# Reading the interface of a nanobody designed against a DUF3263 protein

The starting design is a 126-residue nanobody, modelled with its CDR2 and CDR3 loops and part of its framework against the helices and loops of a DUF3263 domain-containing protein. All structures and outcomes here come from prediction, not measurement.

Target sequence: MNIAEALELERMWWRLLGAKDEAIRERFGLSPVRYYQQLNAIIETPEALALDAQTVNRLRRIRGLKWS

Starting nanobody: DVQLVESGGGLVQAGGSLRVSCAASGRTSSLVTMGWFRQAPGKEREFVAAIDLSDGETYYADSVKGRFTISRDSAKNTVYLQMNSLKPEDTAVYYCAAIRRGSPLSSNPAAMFNYWGQGTQVTVSS

Backbone model:
């Protein structure tokens, strides 16, 4: 899954109101389970942090990971 | 261990304004996000607005953007939803909700939001 495209979707999460699973399938060809497995790994990478620190830090806070 | 209590609901004329409040009590230091959902009769619960308690970023559903404002007090234990230019379509029970640190990432709000209030009725008459 492309890191930049995943973070773009996560910036829009609040606006997708129950349609996020369809957007995941359409954009990535992934099941939601597989998407979140990959997303959980992506948000711990320095590459993702460099691309969109605000989004990555928000997702890390939700998961209880240590971040500023 | 966290309780959310909404207040400020009521009856208002279309075009009017109303502010609802949500007070959090208990182990509130574990909260990372607070927000509002609403449910109209016969419809599914829908997202309205949220605020990140760390950086203050706000998020809105497209249907309310520009009309509703979410805010918090300096202690971050209370959030407000200022609702302006109200329409009959805004009639719903408004629920306060919160995400606790350590929640899974999910497309399902019920899986991410750990705490929910009892709701406050907002009725917009034409």
């Amino acid at each position: 899954m492309n890191i930049a495209e995943a973070l773009e979707l996560e910036r829009m999460w609040w606006r997708l109101l129950g349609a996020k699973d369809e957007a995941i399938r359409e954009r990535f060809g992934l099941s939601p389970v597989r998407y979140y497995q990959q997303l959980n790994a992506i948000i711990e990478t320095p590459e993702a942090l460099a691309l969109d620190a605000q989004t990555v830090n928000r997702l890390r806070r939700i998961r209880g990971l240590k971040w500023s | 261990d966290v309780q959310l209590v909404e207040s400020g609901g009521g009856l208002v004329q279309a075009g009017g304004s109303l502010r609802v409040s949500c007070a959090a009590s208990g182990r509130t230091s574990s909260l990372v996000t607070m927000g509002w959902f609403r449910q109209a009769p016969g419809k599914e619960r829908e997202f309205v607005a949220a605020i990140d308690l760390s950086d203050g970023e706000t998020y809105y559903a497209d249907s309310v953007k520009g009309r509703f404002t979410i805010s918090r007090d300096s202690a971050k234990n209370t959030v407000y939803l200022q609702m302006n230019s109200l329409k009959p379509e805004d009639t719903a029970v408004y629920y306060c909700a919160a995400i606790r640190r350590g929640s899974p990432l999910s497309s399902n709000p019920a899986a991410m939001f750990n705490y929910w209030g009892q709701g406050t009725q907002v009725t917009v008459s034409s």

Numbering is sequential along each chain, with no antibody scheme. In CDR3, L105 nestles among target Y36, L39, L59, I62 and R63, while G102 and S103 form backbone hydrogen bonds with target I62. In CDR2, D52 and D55 form salt bridges with target R61. Framework F47 rests on target W14 and L17, and framework D62 pairs with target R15.

Each trial modifies the parent sequence, meaning the best design so far, and is judged against it.

## Trial 1

S54Q, Y59W and N108D together give a predicted gain. Binder Q54 keeps the contact with target R61 and also reaches W67. Binder W59 lays a larger ring on target W14 and R58, plausibly improving packing, while position 108 has no steady contact before or after. No single replacement can be credited, and all three enter the parent sequence.

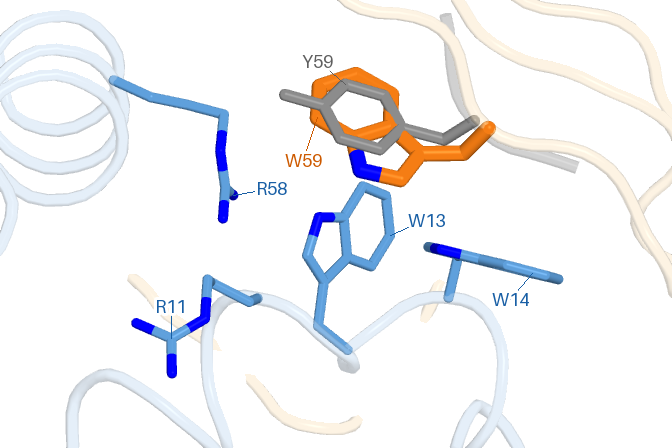
Y59W beside target R11, W13, W14 and R58, with the old side chain gray, the new one orange and target residues blue. Each close-up shows one of several predicted models, with close polar atoms joined by dashes; the text follows the consensus of the predictions, so the two can differ.

## Trial 2

The predicted effect of R100F, S107Q and P109G is negative. Binder S107 hydrogen-bonds to target D21 and Y36, whereas glutamine only grazes Y36. Glycine gives up most of proline's contact with target L17 and may loosen CDR3. Position 100 skims target I62 either way. The parent sequence stands.

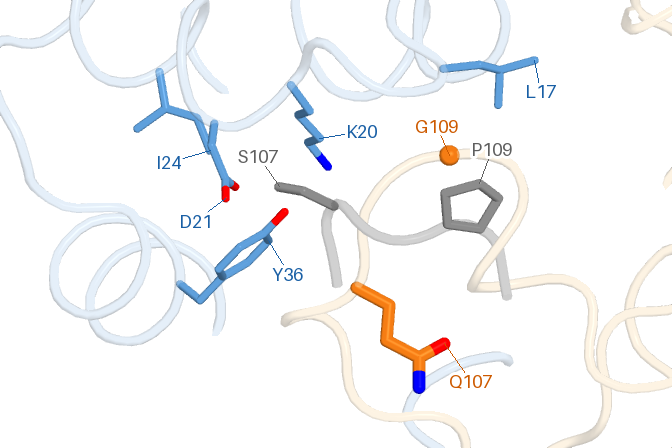
S107Q and P109G near target L17, K20, D21 and Y36.

## Trial 3

V32Q with S107K is predicted to be severely damaging and is dropped. The variant cannot be placed reliably, so only the old contacts offer clues. Glutamine may be too polar to replace valine against target R61 and I62, and lysine would bring a long, positive side chain beside target K20.

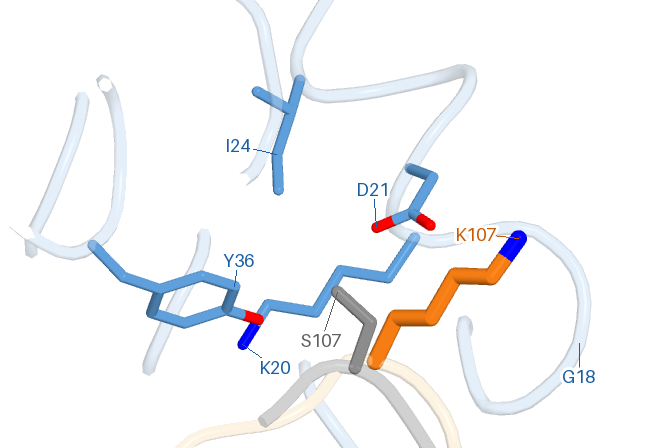
S107K near target K20, D21 and Y36, with the variant laid onto the earlier design's pose.

## Trial 4

F113S alone produces a large predicted loss and is discarded. In CDR3, F113 lies against target W13, while serine makes no lasting contact. Binder T33, F37 and A50 now meet target W14, but apparently cannot compensate for the missing aromatic ring.

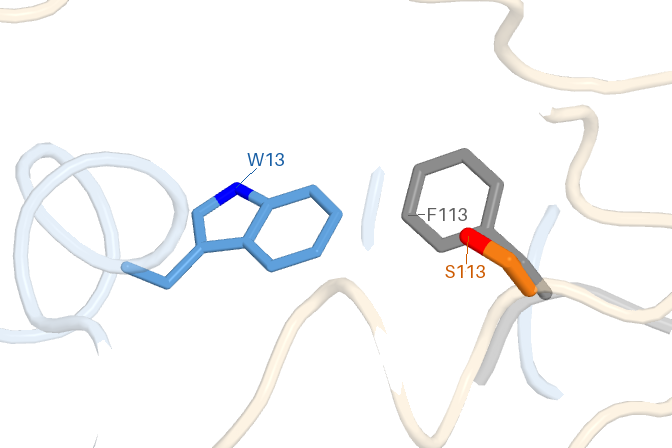
F113S beside target W13.

## Trial 5

The calculation strongly disfavors D55Y with L105K, and neither is kept. No dependable binding arrangement emerges. Tyrosine removes the charge that pairs binder D55 with target R61, and lysine puts a charge where L105 meets target L39, L59 and I62. Either could be responsible.

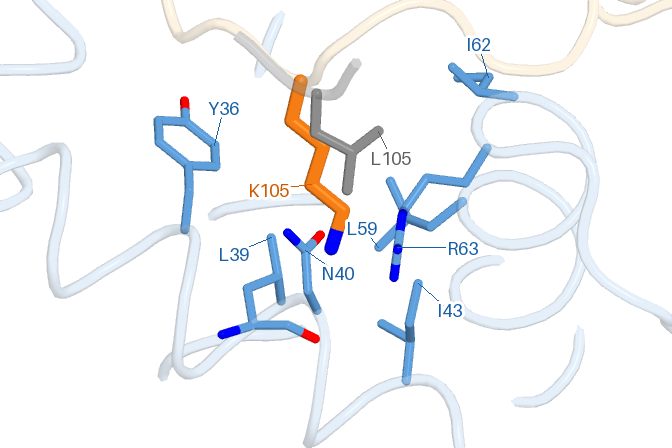
L105K among target Y36, L39, L59 and I62, with the variant overlaid on the earlier design's pose.

## Trial 6

F113W has a negative predicted effect, so phenylalanine stays. Although aromatic, tryptophan fails to hold the contact with target W13, and binder F47 loses target W14. This suggests that ring size and shape matter here.

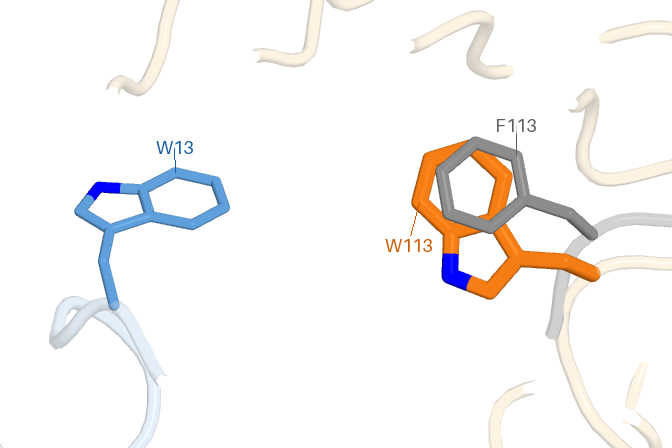
F113W beside target W13.

## Trial 7

D52L, S107L and F113Y bring a large predicted loss and are set aside. The variant's placement is uncertain. The leucines cannot reproduce binder D52's salt bridge to target R61 or S107's side-chain hydrogen bonds to target D21 and Y36, and tyrosine adds a hydroxyl to the ring that meets target W13. Their costs cannot be separated.

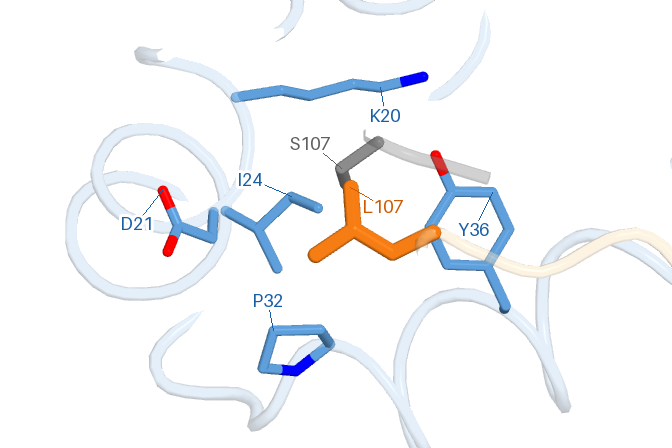
S107L near target K20, D21, I24 and Y36.

## Trial 8

V32L with S106M is disfavored by the calculation. Both positions keep their partners: target R61 and I62 for the first, and marginally Y36 for the second. Elsewhere, binder R101, L105 and S107 lose contact with target G64, L39 and K20, respectively. Although other contacts form, the added bulk may unsettle CDR3. The parent sequence is unchanged.

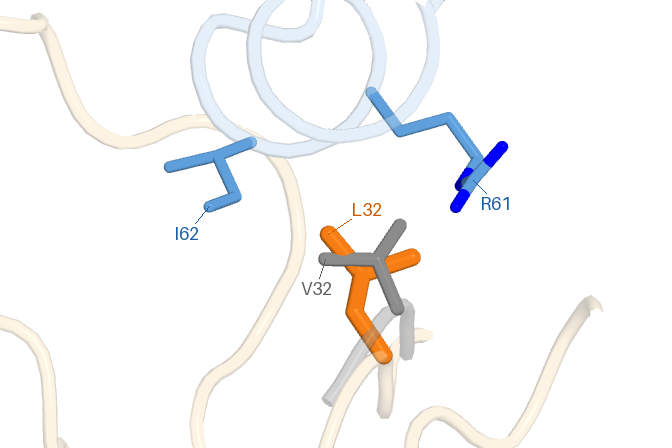
V32L against target R61 and I62.

## Trial 9

S106T with M112R is predicted to be advantageous, and both are carried forward. Their own contacts do not explain this: position 106 still only brushes target Y36, while position 112 trades packing on target I62 for a positive charge near target K20. The benefit may be indirect, since binder L105's backbone now hydrogen-bonds to target N40, and binder D108 to the backbone of target G18.

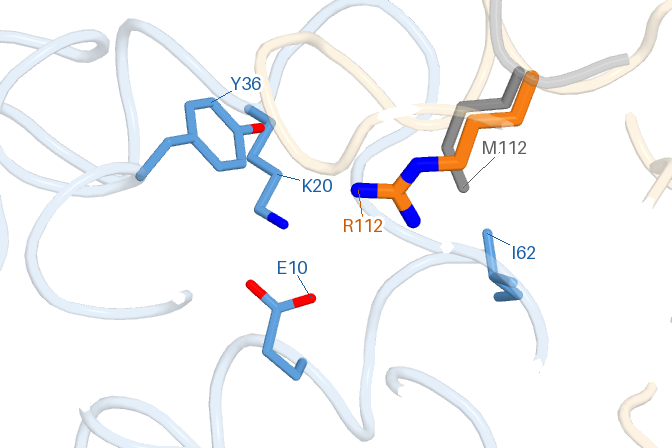
M112R with target E10, K20, Y36 and I62.

## Trial 10

The predicted effect of T33I is positive, and it joins the parent sequence. This CDR1 threonine has no steady target contact, whereas isoleucine lightly touches target W13, R58 and I62. A larger, nonpolar side chain probably suits the edge of this hydrophobic patch.

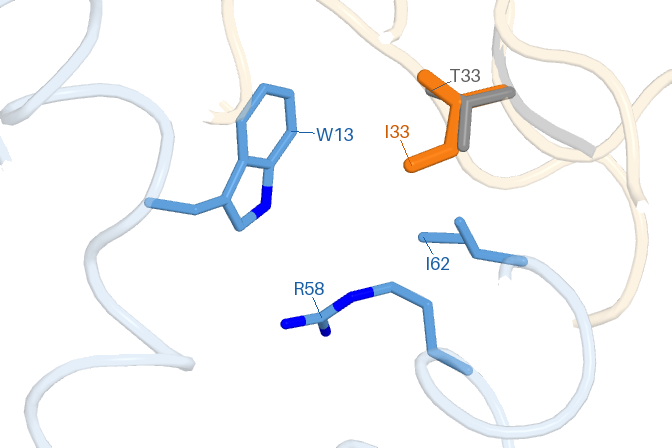
T33I near target W13, R58 and I62.

## Trial 11

D55I and S103Q yield a predicted gain and are both retained. Binder D55, which by now lacks its salt bridge, hydrogen-bonds to target Q54; isoleucine packs against that residue instead. Binder Q103 preserves the backbone hydrogen bond to target I62. The contacts do not reveal which replacement helps.

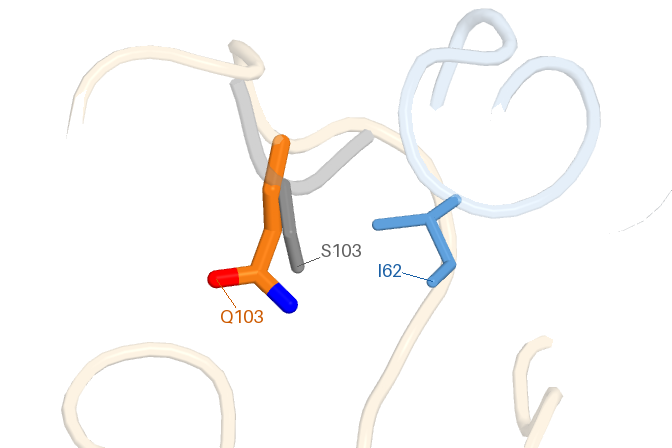
S103Q beside target I62.

## Trial 12

Together, R100S, Q103T and S107D are predicted to be damaging and are not adopted. Backbone hydrogen bonds from positions 103 and 107 to target I62 and Y36 survive, and threonine adds packing on I62. Serine, however, loses arginine's contact with target K66, one possible cause.

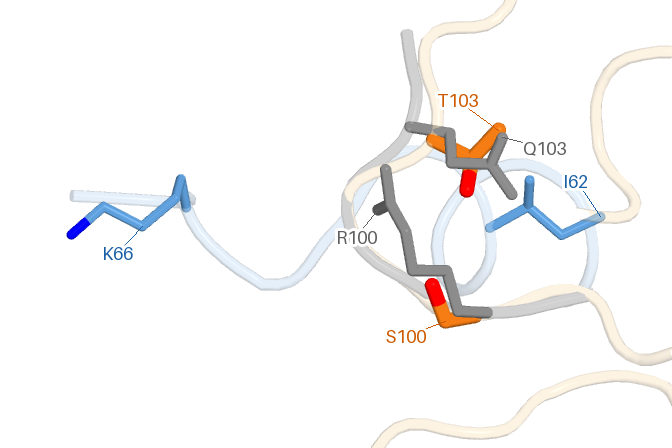
Q103T and R100S near target I62 and K66.

## Trial 13

R100N by itself causes a large predicted loss, so arginine remains. Binder R100 lies against target K66 despite their like charges, while asparagine merely grazes target I62. Binder D108 also loses packing on target G18 and a hydrogen bond to A19, suggesting that the long arginine helps position CDR3 as a whole.

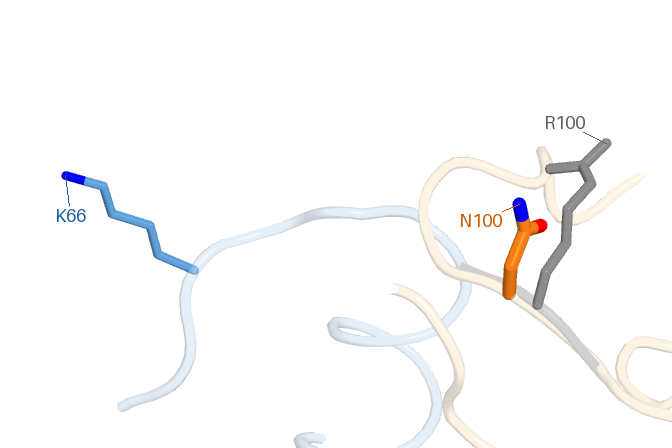
R100N beside target K66.

## Trial 14

The calculation disfavors R27G with I55Y, leaving the parent sequence in place. Binder Y55 keeps the contact with target Q54, reaches R61 and hydrogen-bonds to N57, while position 27 has no steady contact in either form. These richer contacts do not explain the loss; glycine might make CDR1 too flexible.

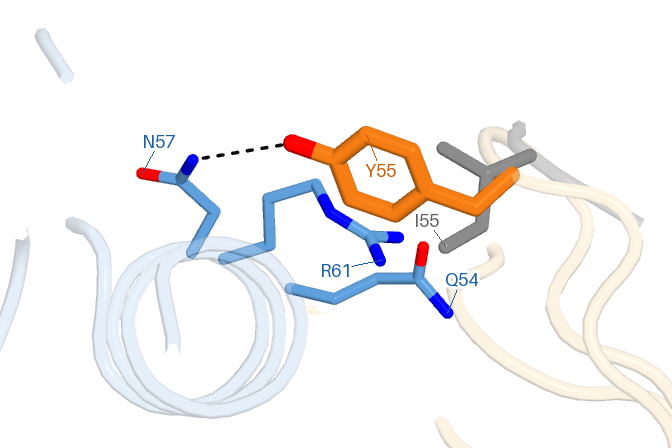
I55Y against target Q54, N57 and R61.

## Trial 15

L105F with F113I has a strongly negative predicted effect and is rejected. Binder F105 reaches target Y36, L39 and I43, but loses I62 and the backbone hydrogen bond to N40, perhaps because the ring sits differently from leucine. Binder I113 retains only a glancing contact with target W13. Either replacement could account for the result.

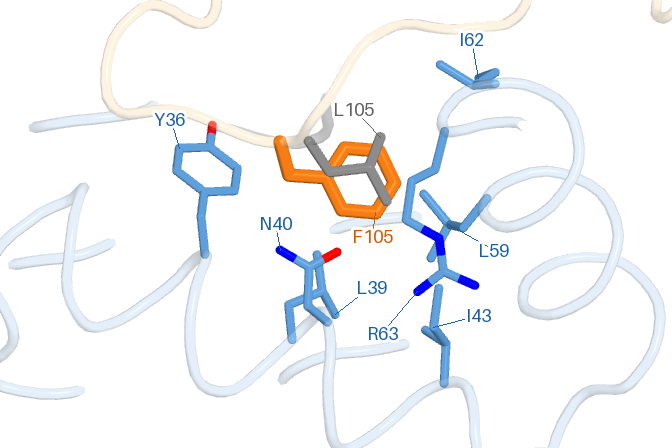
L105F among target Y36, L39, N40, I43 and I62.

## Trial 16

D108S with F113M is predicted to be highly damaging, and neither is kept. Binder D108 hydrogen-bonds to the backbone of target G18, A19 and K20, an arrangement that suits a carboxylate. Serine loses these bonds, though it touches target K20 and its backbone bonds to Y36. Methionine still meets target W13, so the lost bonds are a plausible cause, but the missing ring may also matter.

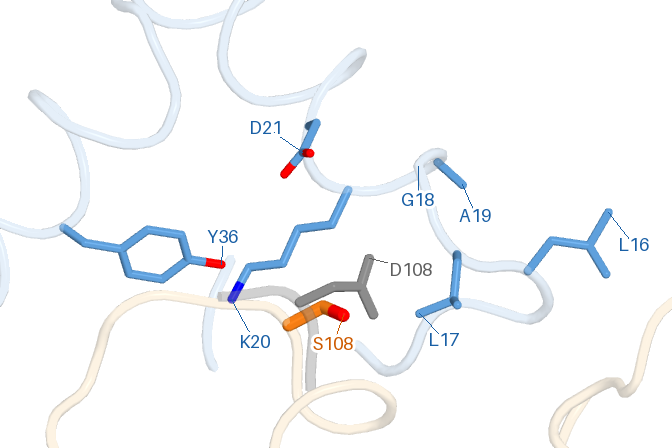
D108S near target G18, A19, K20 and Y36.

## The final design and what the target wants

The best design comes from trial 11 and represents a large predicted gain over the start, with a confidently modelled interface. It carries T33I, S54Q, D55I, Y59W, S103Q, S106T, N108D and M112R.

Final nanobody: DVQLVESGGGLVQAGGSLRVSCAASGRTSSLVIMGWFRQAPGKEREFVAAIDLQIGETWYADSVKGRFTISRDSAKNTVYLQMNSLKPEDTAVYYCAAIRRGQPLTSDPAARFNYWGQGTQVTVSS

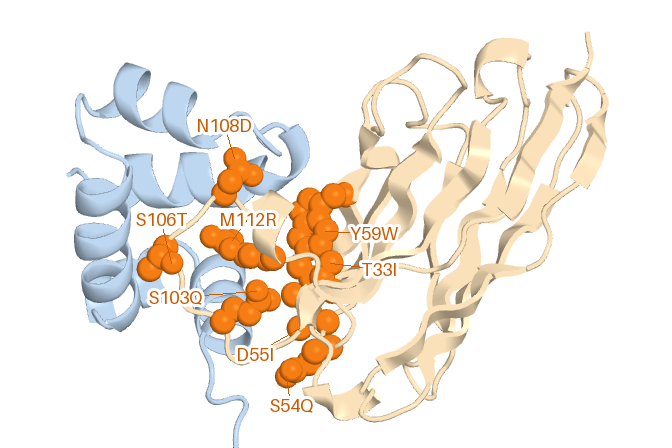
The final complex, with the target pale blue, the binder pale orange and side chains that differ from the start as orange spheres.

The predictions favor nonpolar coverage of target W13, W14 and L17, supplied by binder F47, W59, P109 and F113. Single replacements give the clearest guidance: phenylalanine over serine or tryptophan at binder position 113, isoleucine over threonine at 33, and arginine over asparagine at 100, even beside a target lysine.

With less certainty, because the evidence comes from combined replacements, they favor aliphatic binder V32 and L105 around target I62, acidic D52 facing target R61, a small serine at 107 beside target Y36, and aspartate at 108 against the target backbone from G18 to K20. Binder positions 102 and 103 hold target I62 through their backbones.

The predictions argue against charge or extra bulk at binder position 105, larger side chains at 32 and 107, and loss of the acids at 52 and 108. They also caution against judging by added contacts alone, since several disfavored variants gain new ones.